The starting design is a 66-residue minibinder that lays its third strand alongside a strand of its target, a thioesterase superfamily protein from Verrucomicrobiota.

Target: MITATTSIRVRFAETDAMGVVYHANYLPWCEVARLELIESIGLNYRNINEQGYHLPVLEEYLHYKFPAKYDDIVEIKATIKERPAVRVKIEYEMRANGRVLVAGYTVHAFVDSRGMPVKPPKEIAKKLLDAYDADAGAEKK

Starting design: MLKLSIAYENGFIIIDVQTSPYETVALNRAVSPELYEKIAKKVREEAEKHPESFIDRFPDVIKEFN

Modelled complex:
């Protein structure tokens, strides 16, 4: 599997009048963690887009368990647990104050410039799979 | 009290299951209109059966349509 961890300090603008983070602001935090994960394996969205490919979101799922508050330090773990292919599923766990605040996932698909689902090009697929296979020790033997 | 919202917009089913001001499960999934109708029916049925456990069962209910 592939994993990366990022920390974010909650900003006042991200909170409502009661001092808690709006649910909609957690999706940008998923994006930050996703970018760190992709960069950790030698990829970036700009290069993928320059090759004529995109990664639209097909599914978002979040379970909001406890709210984050202004000035909390939220640690976000992003993980690719399932073997990536045309689709890439990224799981997220957000922690602060000794507990899990939010857990969930996003599902993305590689598409070409016409919007058609495709396998990632060989160079991108190699980086994804080499990173995935290098840490395959979580697979049951 | 369980609050359930189901909508279909721009090819996405949108489901929110809320049990408190702060605990919510939110799903957005790209699905056909036919699959939307099947999922919506099943989700409403399961929520009515055992409302108190539904938020924890929601992931399993949705997996039937993966």
């Amino acid at each position: 599997m592939i994993t990366a961890t990022t920390s974010i300090r909650v900003r006042f603008a991200e909170t409502d009048a009661m001092g808690v983070v709006y649910h909609a602001n957690y999706l940008p935090w998923c994006e930050v963690a996703r970018l760190e994960l992709i960069e950790s394996i030698g990829l970036n969205y700009r290069n993928i887009n320059e090759q004529g490919y995109h990664l639209p979101v097909l599914e978002e799922y979040l379970h909001y368990k406890f709210p984050a508050k202004y000035d909390d330090i939220v640690e976000i773990k992003a993980t690719i647990k399932e073997r990536p292919a045309v689709r890439v599923k990224i799981e997220y766990e957000m922690r602060a104050n000794g507990r899990v605040l939010v857990a969930g996932y996003t599902v993305h698909a590689f598409v070409d410039s016409r919007g058609m689902p495709v396998k990632p090009p060989k160079e991108i697929a190699k980086k994804l799979l080499d990173a995935y296979d290098a840490d395959a020790g979580a697979e049951k033997k | 009290m369980l609050k359930l919202s189901i909508a279909y917009e721009n090819g996405f089913i949108i489901i929110d299951v809320q049990t408190s001001p702060y605990e919510t499960v939110a799903l957005n999934r790209a699905v056909s209109p036919e699959l939307y109708e099947k999922i919506a029916k099943k989700v409403r049925e399961e929520a009515e059966k055992h409302p108190e456990s539904f938020i924890d069962r929601f992931p399993d209910v949705i997996k039937e349509f993966n």

The binder's T24, A26, N28 and A30 form backbone hydrogen bonds with the target's Y64, L62, E60 and L58, an antiparallel pairing. Between them, the binder's E23, V25, L27 and R29 meet the target's E59, Y61 and H63. Binder Y22, F12 and F58 add packing around this core.

All structures and binding effects here are computed estimates, and none has been tested by experiment. Each step applies swaps to the binder and compares the result with the reference, the best design so far.

Step 1 is L27Y + P59L. Binder L27 rests against the target's E59 and Y61, while P59, in the second helix, only grazes target Y61. The pair is predicted to improve binding and becomes the reference. Y27 keeps the packing and hydrogen-bonds to target E59, and L59 settles against target Y61 and Y105. These gains apparently outweigh the loss of a salt bridge between binder R29 and target E59, though neither swap can be credited alone.

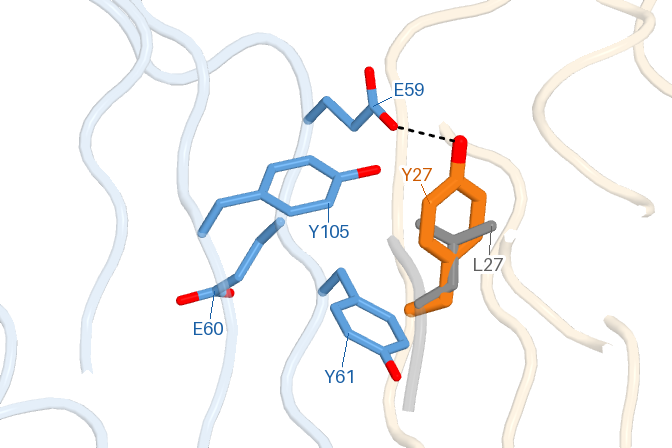
L27Y beside the target's E59, Y61 and Y105, with the old side chain gray, the new one orange and target residues blue. The close-ups each come from a single predicted structure, whose polar contacts are dashed; the text counts only contacts that most of the models share.

Step 2, E23S + V25A, changes a glutamate that hydrogen-bonds to the target's H63 and a valine that covers its Y61 and H63. The variant is a poorer predicted binder. Both shorter side chains barely reach the target, and a new hydrogen bond from binder T24 to target H23 seems insufficient compensation.

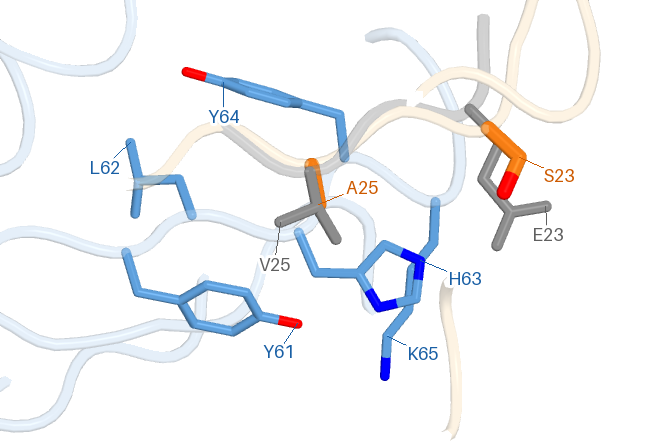
E23S + V25A near the target's Y61, H63 and Y64.

In step 3, A26D + L59F, the alanine pairs through its backbone with target L62, and the leucine contacts target Y61 and Y105. Affinity is expected to fall sharply. Those contacts persist and D26 touches target Y64, but binder N28 loses its side-chain bond to target E60. Partly burying a carboxylate may be costly, or phenylalanine may fit less well than leucine.

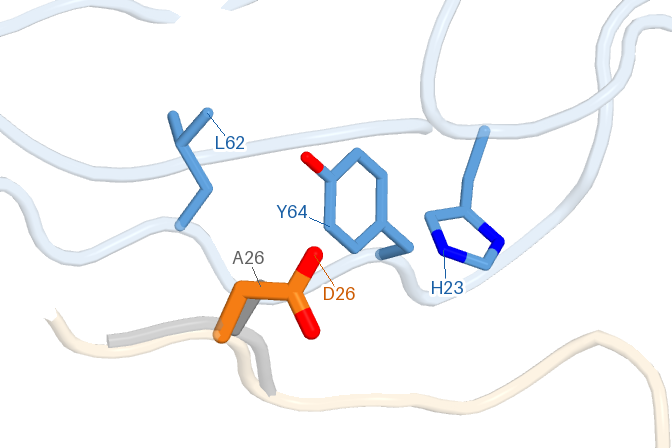
A26D with the target's H23, L62 and Y64.

Step 4 combines Y27K + I62V. The tyrosine bonds to target E59 and lies against target Y61; the isoleucine only brushes E59. This is predicted to impair binding severely. K27 forms a salt bridge with target E59 and a hydrogen bond to target Y105, while V62 makes no steady contact and binder Y22 slips off target V20. An exposed salt bridge may be a poor trade for an aromatic ring.

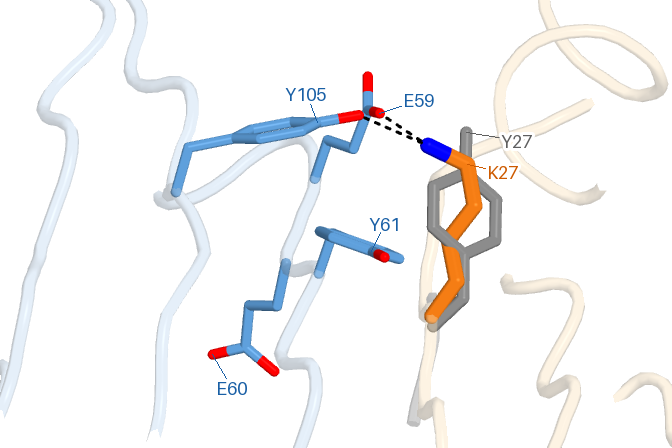
Y27K among the target's E59, Y61 and Y105.

Step 5, F58Y + L59R, alters two helix residues that sit on the target's Y61, the leucine also reaching its Y105. The result is a much poorer predicted binder. Both retain their packing, and R59 forms a salt bridge with target E91 but approaches the like charge of target K89. That repulsion, or adding polar groups to a nonpolar contact, could be responsible.

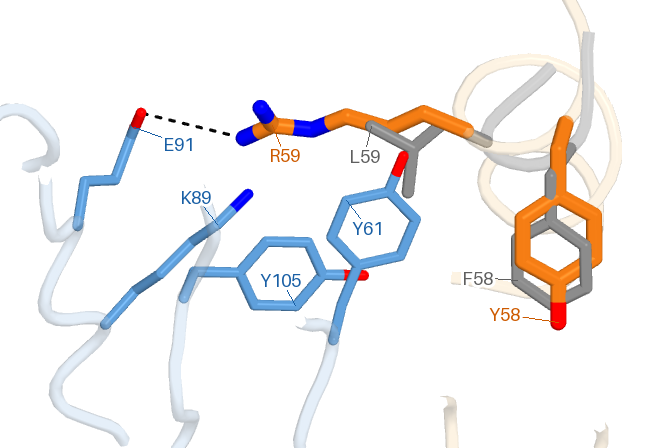
F58Y + L59R with the target's Y61, K89, E91 and Y105.

Step 6 is F12Y + F58Y. In the reference, F12 skims the target's V57 and L58, and F58 leans on its Y61. The two added hydroxyls are expected to reduce affinity greatly. Y12 gains a hydrogen bond to the backbone of target V57 and Y58 stays on target Y61, so the contacts do not explain the loss. Its recurrence casts suspicion on F58Y.

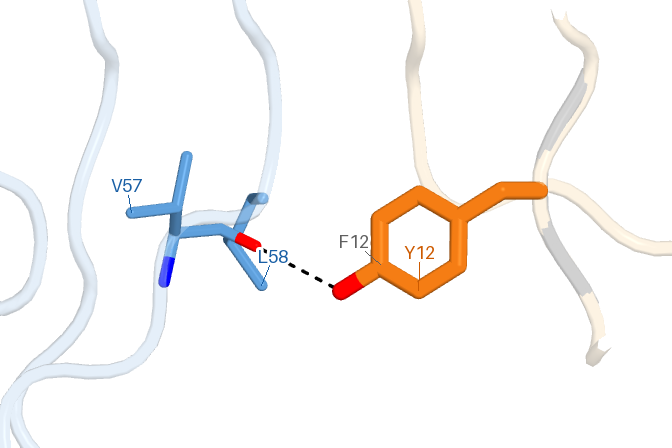
F12Y next to the target's V57 and L58.

In step 7, T24H + Y27W, the threonine pairs with the backbone of target Y64, and the tyrosine engages target E59 and Y61. Predicted binding is about unchanged, so the reference stays. H24 adds packing on target H23 and Y64 and a hydrogen bond to H23, and binder R29 regains its salt bridge. W27 reproduces the tyrosine's contacts, suggesting that either ring with a hydrogen-bond donor can serve.

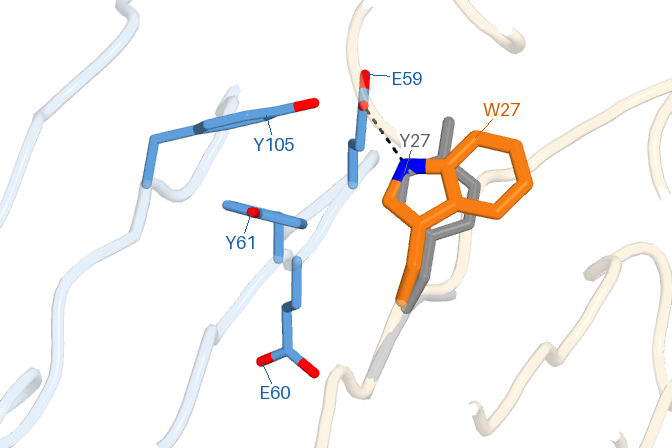
Y27W against the target's E59, Y61 and Y105.

Step 8, F12L + Y22W, replaces a phenylalanine at the fringe of the interface and a loop tyrosine resting on the target's V20 and P67. Expected affinity hardly moves, and neither swap is kept. L12 has no steady target contact, while W22 covers the same two residues. Position 12 probably contributes little directly, and position 22 seems to accept another large ring.

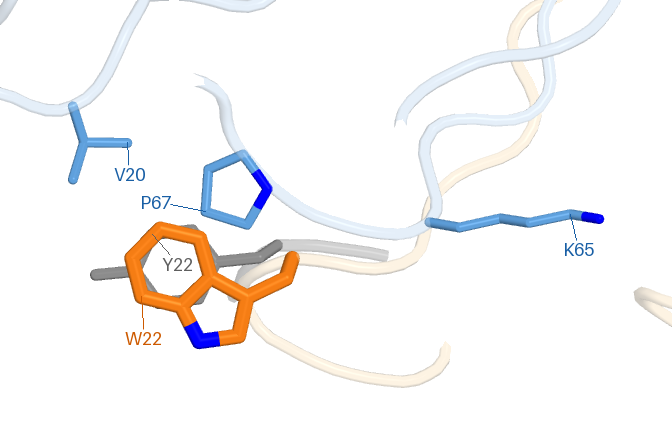
Y22W by the target's V20, K65 and P67.

Step 9 applies Y27L + N28V to the two side chains that hydrogen-bond to the target's E59 and E60. The swaps are predicted to impair binding. Neither replacement can make those bonds, although the backbone pairing survives. Binder L59 also loses target Y105, and the return of the R29 salt bridge apparently cannot offset these losses.

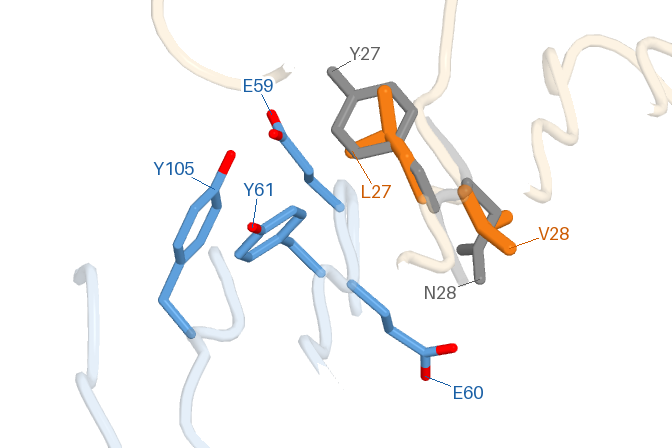
Y27L + N28V facing the target's E59, E60 and Y61.

Step 10 is Y22R + L59Y, at residues that contact the target's V20 and P67 and its Y61 and Y105, respectively. Predicted binding is far poorer. R22 keeps P67 but loses V20. Y59 retains its packing and bonds to target K89, and binder T24 bonds to target H23. Reduced nonpolar cover at 22 or a bulky ring at 59 may outweigh both new bonds.

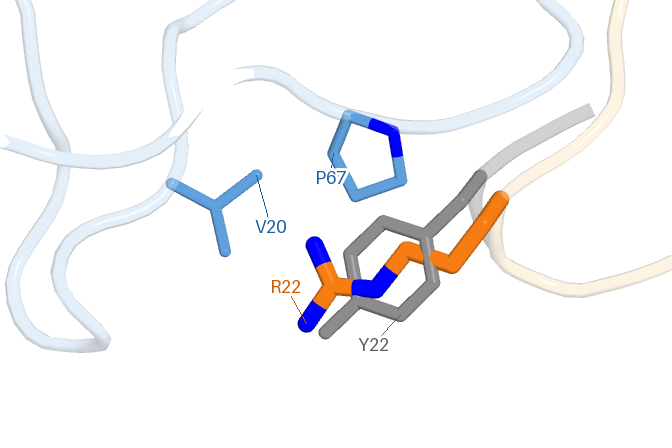
Y22R with the target's V20 and P67.

Step 11, Y22D + N28V, again changes the ring on target V20 and P67, along with the amide bonded to target E60. It is expected to reduce affinity. D22 touches only P67, and V28 keeps only the backbone bond. A short, charged side chain probably suits the nonpolar patch poorly, though the missing amide may matter too.

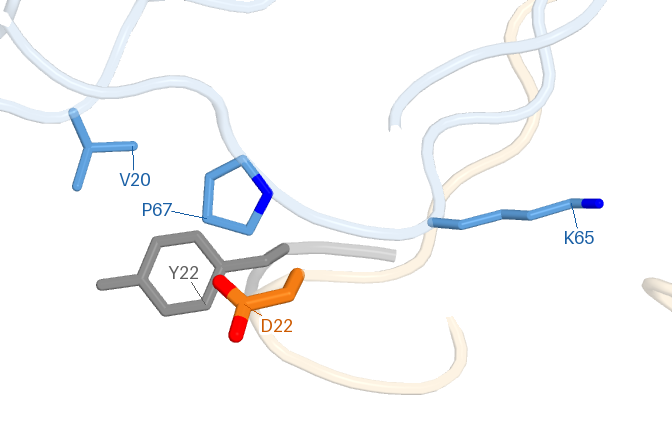
Y22D near the target's V20, K65 and P67.

In step 12, M1G + T24G, the methionine has no steady target contact and the threonine pairs through its backbone with target Y64. The variant is a better predicted binder and becomes the reference. G1 remains out of contact and G24 keeps the backbone bond, so the contacts offer no clear explanation. Removing the side chain might ease the strand's fit, but an effect of M1G cannot be excluded.

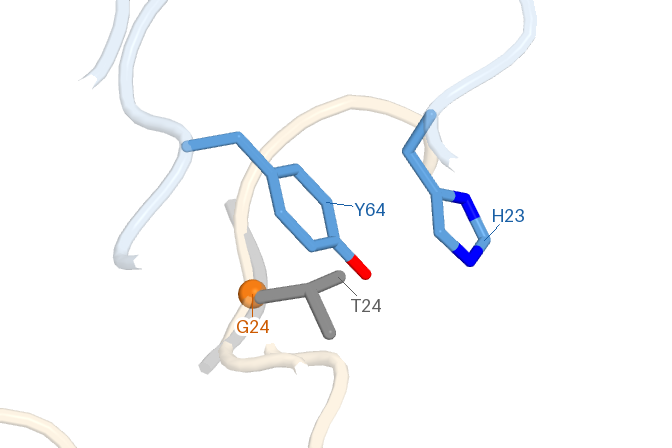
T24G beside the target's H23 and Y64.

Step 13 is Q18Y + A30E. The glutamine, on the second strand, barely reaches target H23 and Y64, and the alanine pairs with the backbone of target L58. The combination is predicted to impair binding. Y18 gains packing on target H23 and E30 preserves the pairing, leaving the cause unclear.

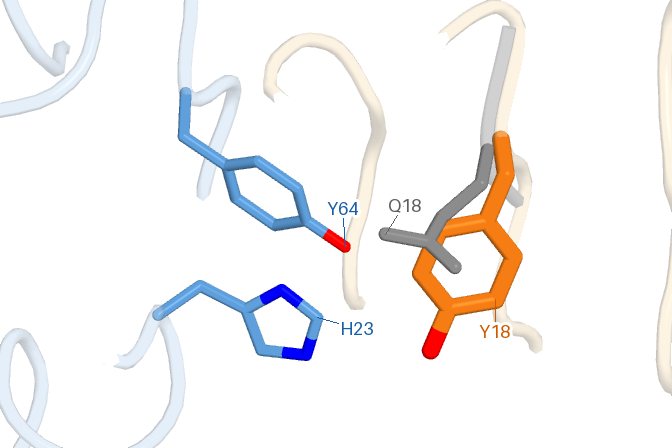
Q18Y with the target's H23 and Y64.

Step 14, Y27K + F58Y, changes two rings that contact the target's Y61, the first also bonded to its E59. Expected affinity drops steeply. K27 again links to target E59 and Y105, Y58 stays on target Y61, and binder L59 loses target Y105. Both swaps have accompanied large predicted losses before, so either could be disturbing this cluster.

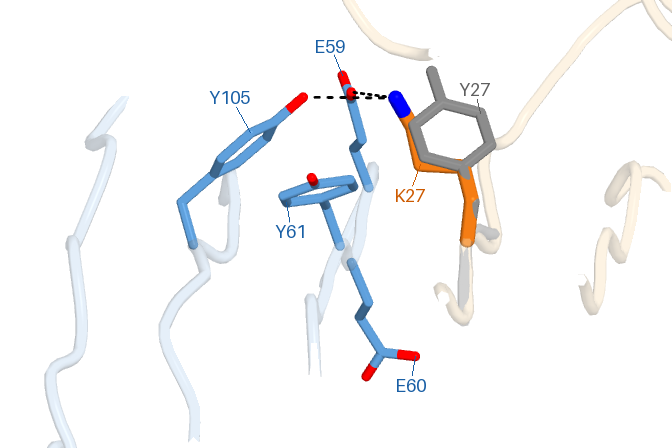
Y27K alongside the target's E59, Y61 and Y105.

Step 15 introduces V17W + A26W, where the valine just brushes target Y64 and the alanine pairs with target L62. This gives a poorer predicted binder. W17 still barely touches the target, whereas W26 reaches the target's L27. Binder D16 also bonds to target H23, and binder N28 packs against target E60. The added contacts may not repay the cost of accommodating two bulky rings.

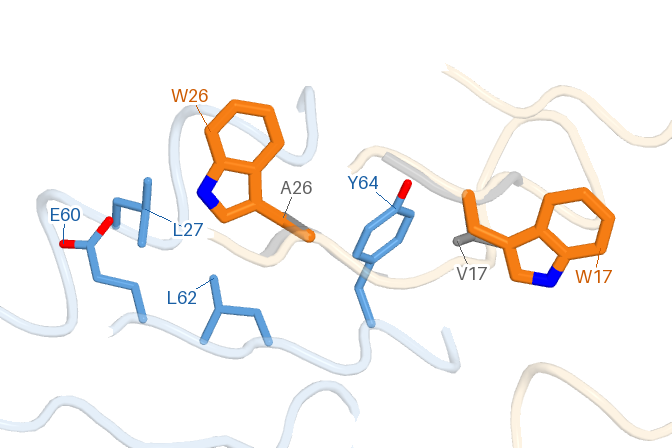
V17W + A26W near the target's L27, L62 and Y64.

In step 16, Y22W + G24F, the tyrosine lies on target V20 and P67, and the glycine offers only its backbone to target Y64. The pair is expected to reduce affinity. W22 keeps its contacts and F24 packs against target H23 and Y64, but binder I55 loses its contact with target H63. Since Y22W appeared tolerated in step 8, G24F is the likelier cause.

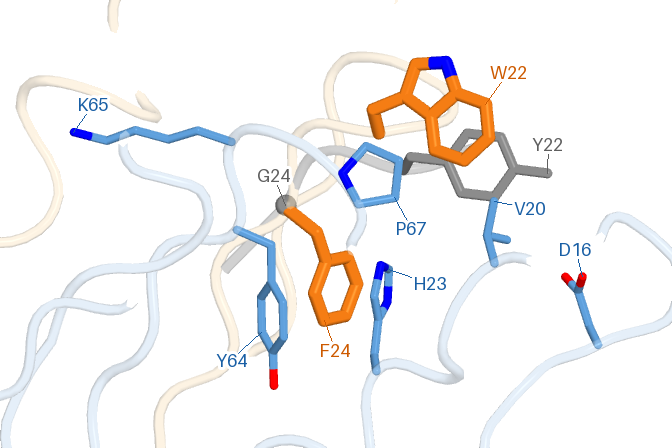
Y22W + G24F with the target's V20, H23, Y64 and P67.

Step 17, E23T + G24F, changes the same glycine and a glutamate that bonds to target H63 and now also lies along target K65. It is predicted to impair binding. T23 trades those contacts for a hydrogen bond to the K65 backbone, and F24 again meets target H23 and Y64. The lost histidine bond and the bulk at 24 may both contribute.

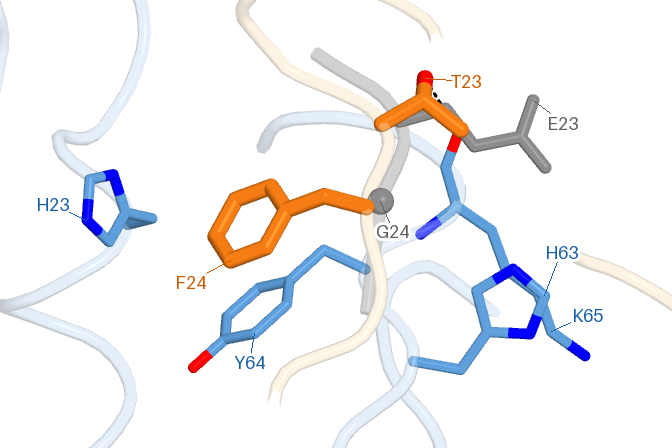
E23T + G24F among the target's H23, H63, Y64 and K65.

Step 18 is Q18F + N28E. The glutamine grazes target H23 and Y64, and the asparagine bonds to target E60. The variant is a poorer predicted binder. F18 packs on H23 and Y64, and binder A26 also reaches Y64, but binder E23 loses its bond to target H63. E28 replaces a hydrogen-bond donor with a negative charge beside target E60, a likely source of repulsion.

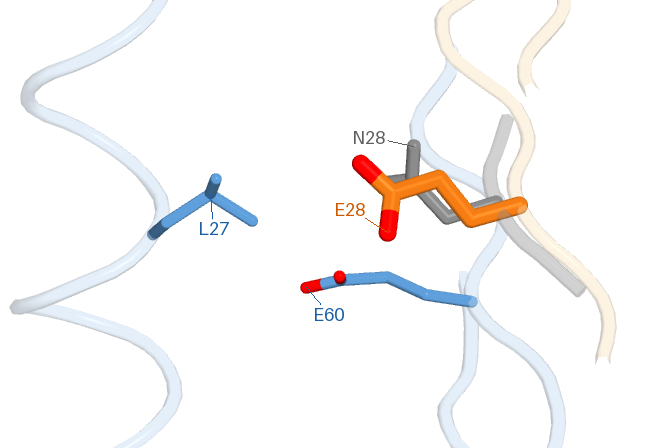
N28E with the target's L27 and E60.

Step 19, G24L + I55T, alters the glycine paired with target Y64 and a helix isoleucine resting on target H63. Affinity is expected to decline. L24 contacts target H23 and Y64, while T55 barely reaches target Y61 and H63. Bulk at 24 again accompanies a predicted loss, although the thinner packing at 55 could also explain it.

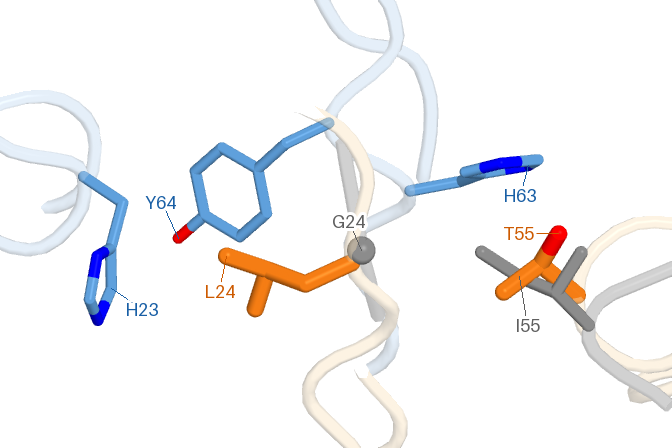
G24L + I55T near the target's H23, H63 and Y64.

The best design is the reference from step 12, carrying M1G + T24G + L27Y + P59L. It is a far better predicted binder than the start, and its interface is modelled with confidence.

Final design: GLKLSIAYENGFIIIDVQTSPYEGVAYNRAVSPELYEKIAKKVREEAEKHPESFIDRFLDVIKEFN

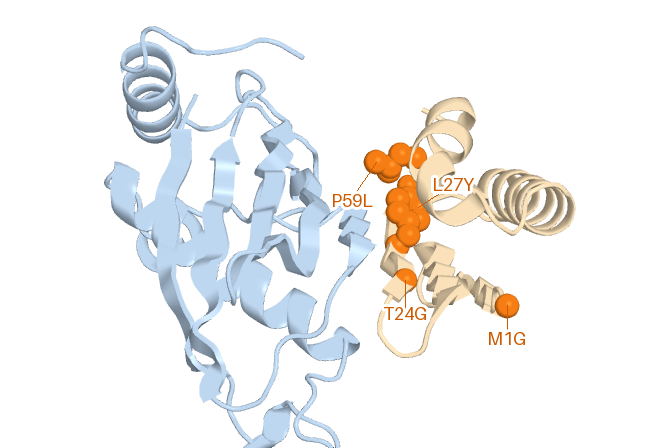
The final complex, with the target pale blue, the binder pale orange and side chains that differ from the start shown as orange spheres.

For this target, the predictions favor a strand paired through binder positions 24, 26, 28 and 30, with nonpolar cover over the target's Y61, H63 and Y105 from binder V25, I55, F58 and L59. They favor tyrosine or tryptophan at binder position 27, to pack on target Y61 and donate a hydrogen bond to target E59, and a large ring at 22 over target V20 and P67. Binder E23 and N28 supply the preferred polar contacts, to target H63 and E60, while glycine at 24 and alanine at 26 and 30 appear sufficient.

Because the swaps came in pairs, the cautions are also inferences. The predictions disfavor tyrosine at binder position 58, lysine at 27, rings or arginine at 59, charge at 22, valine or glutamate at 28, and bulk at 18, 24 or 26. An extra contact or salt bridge is not by itself a sign of better predicted binding.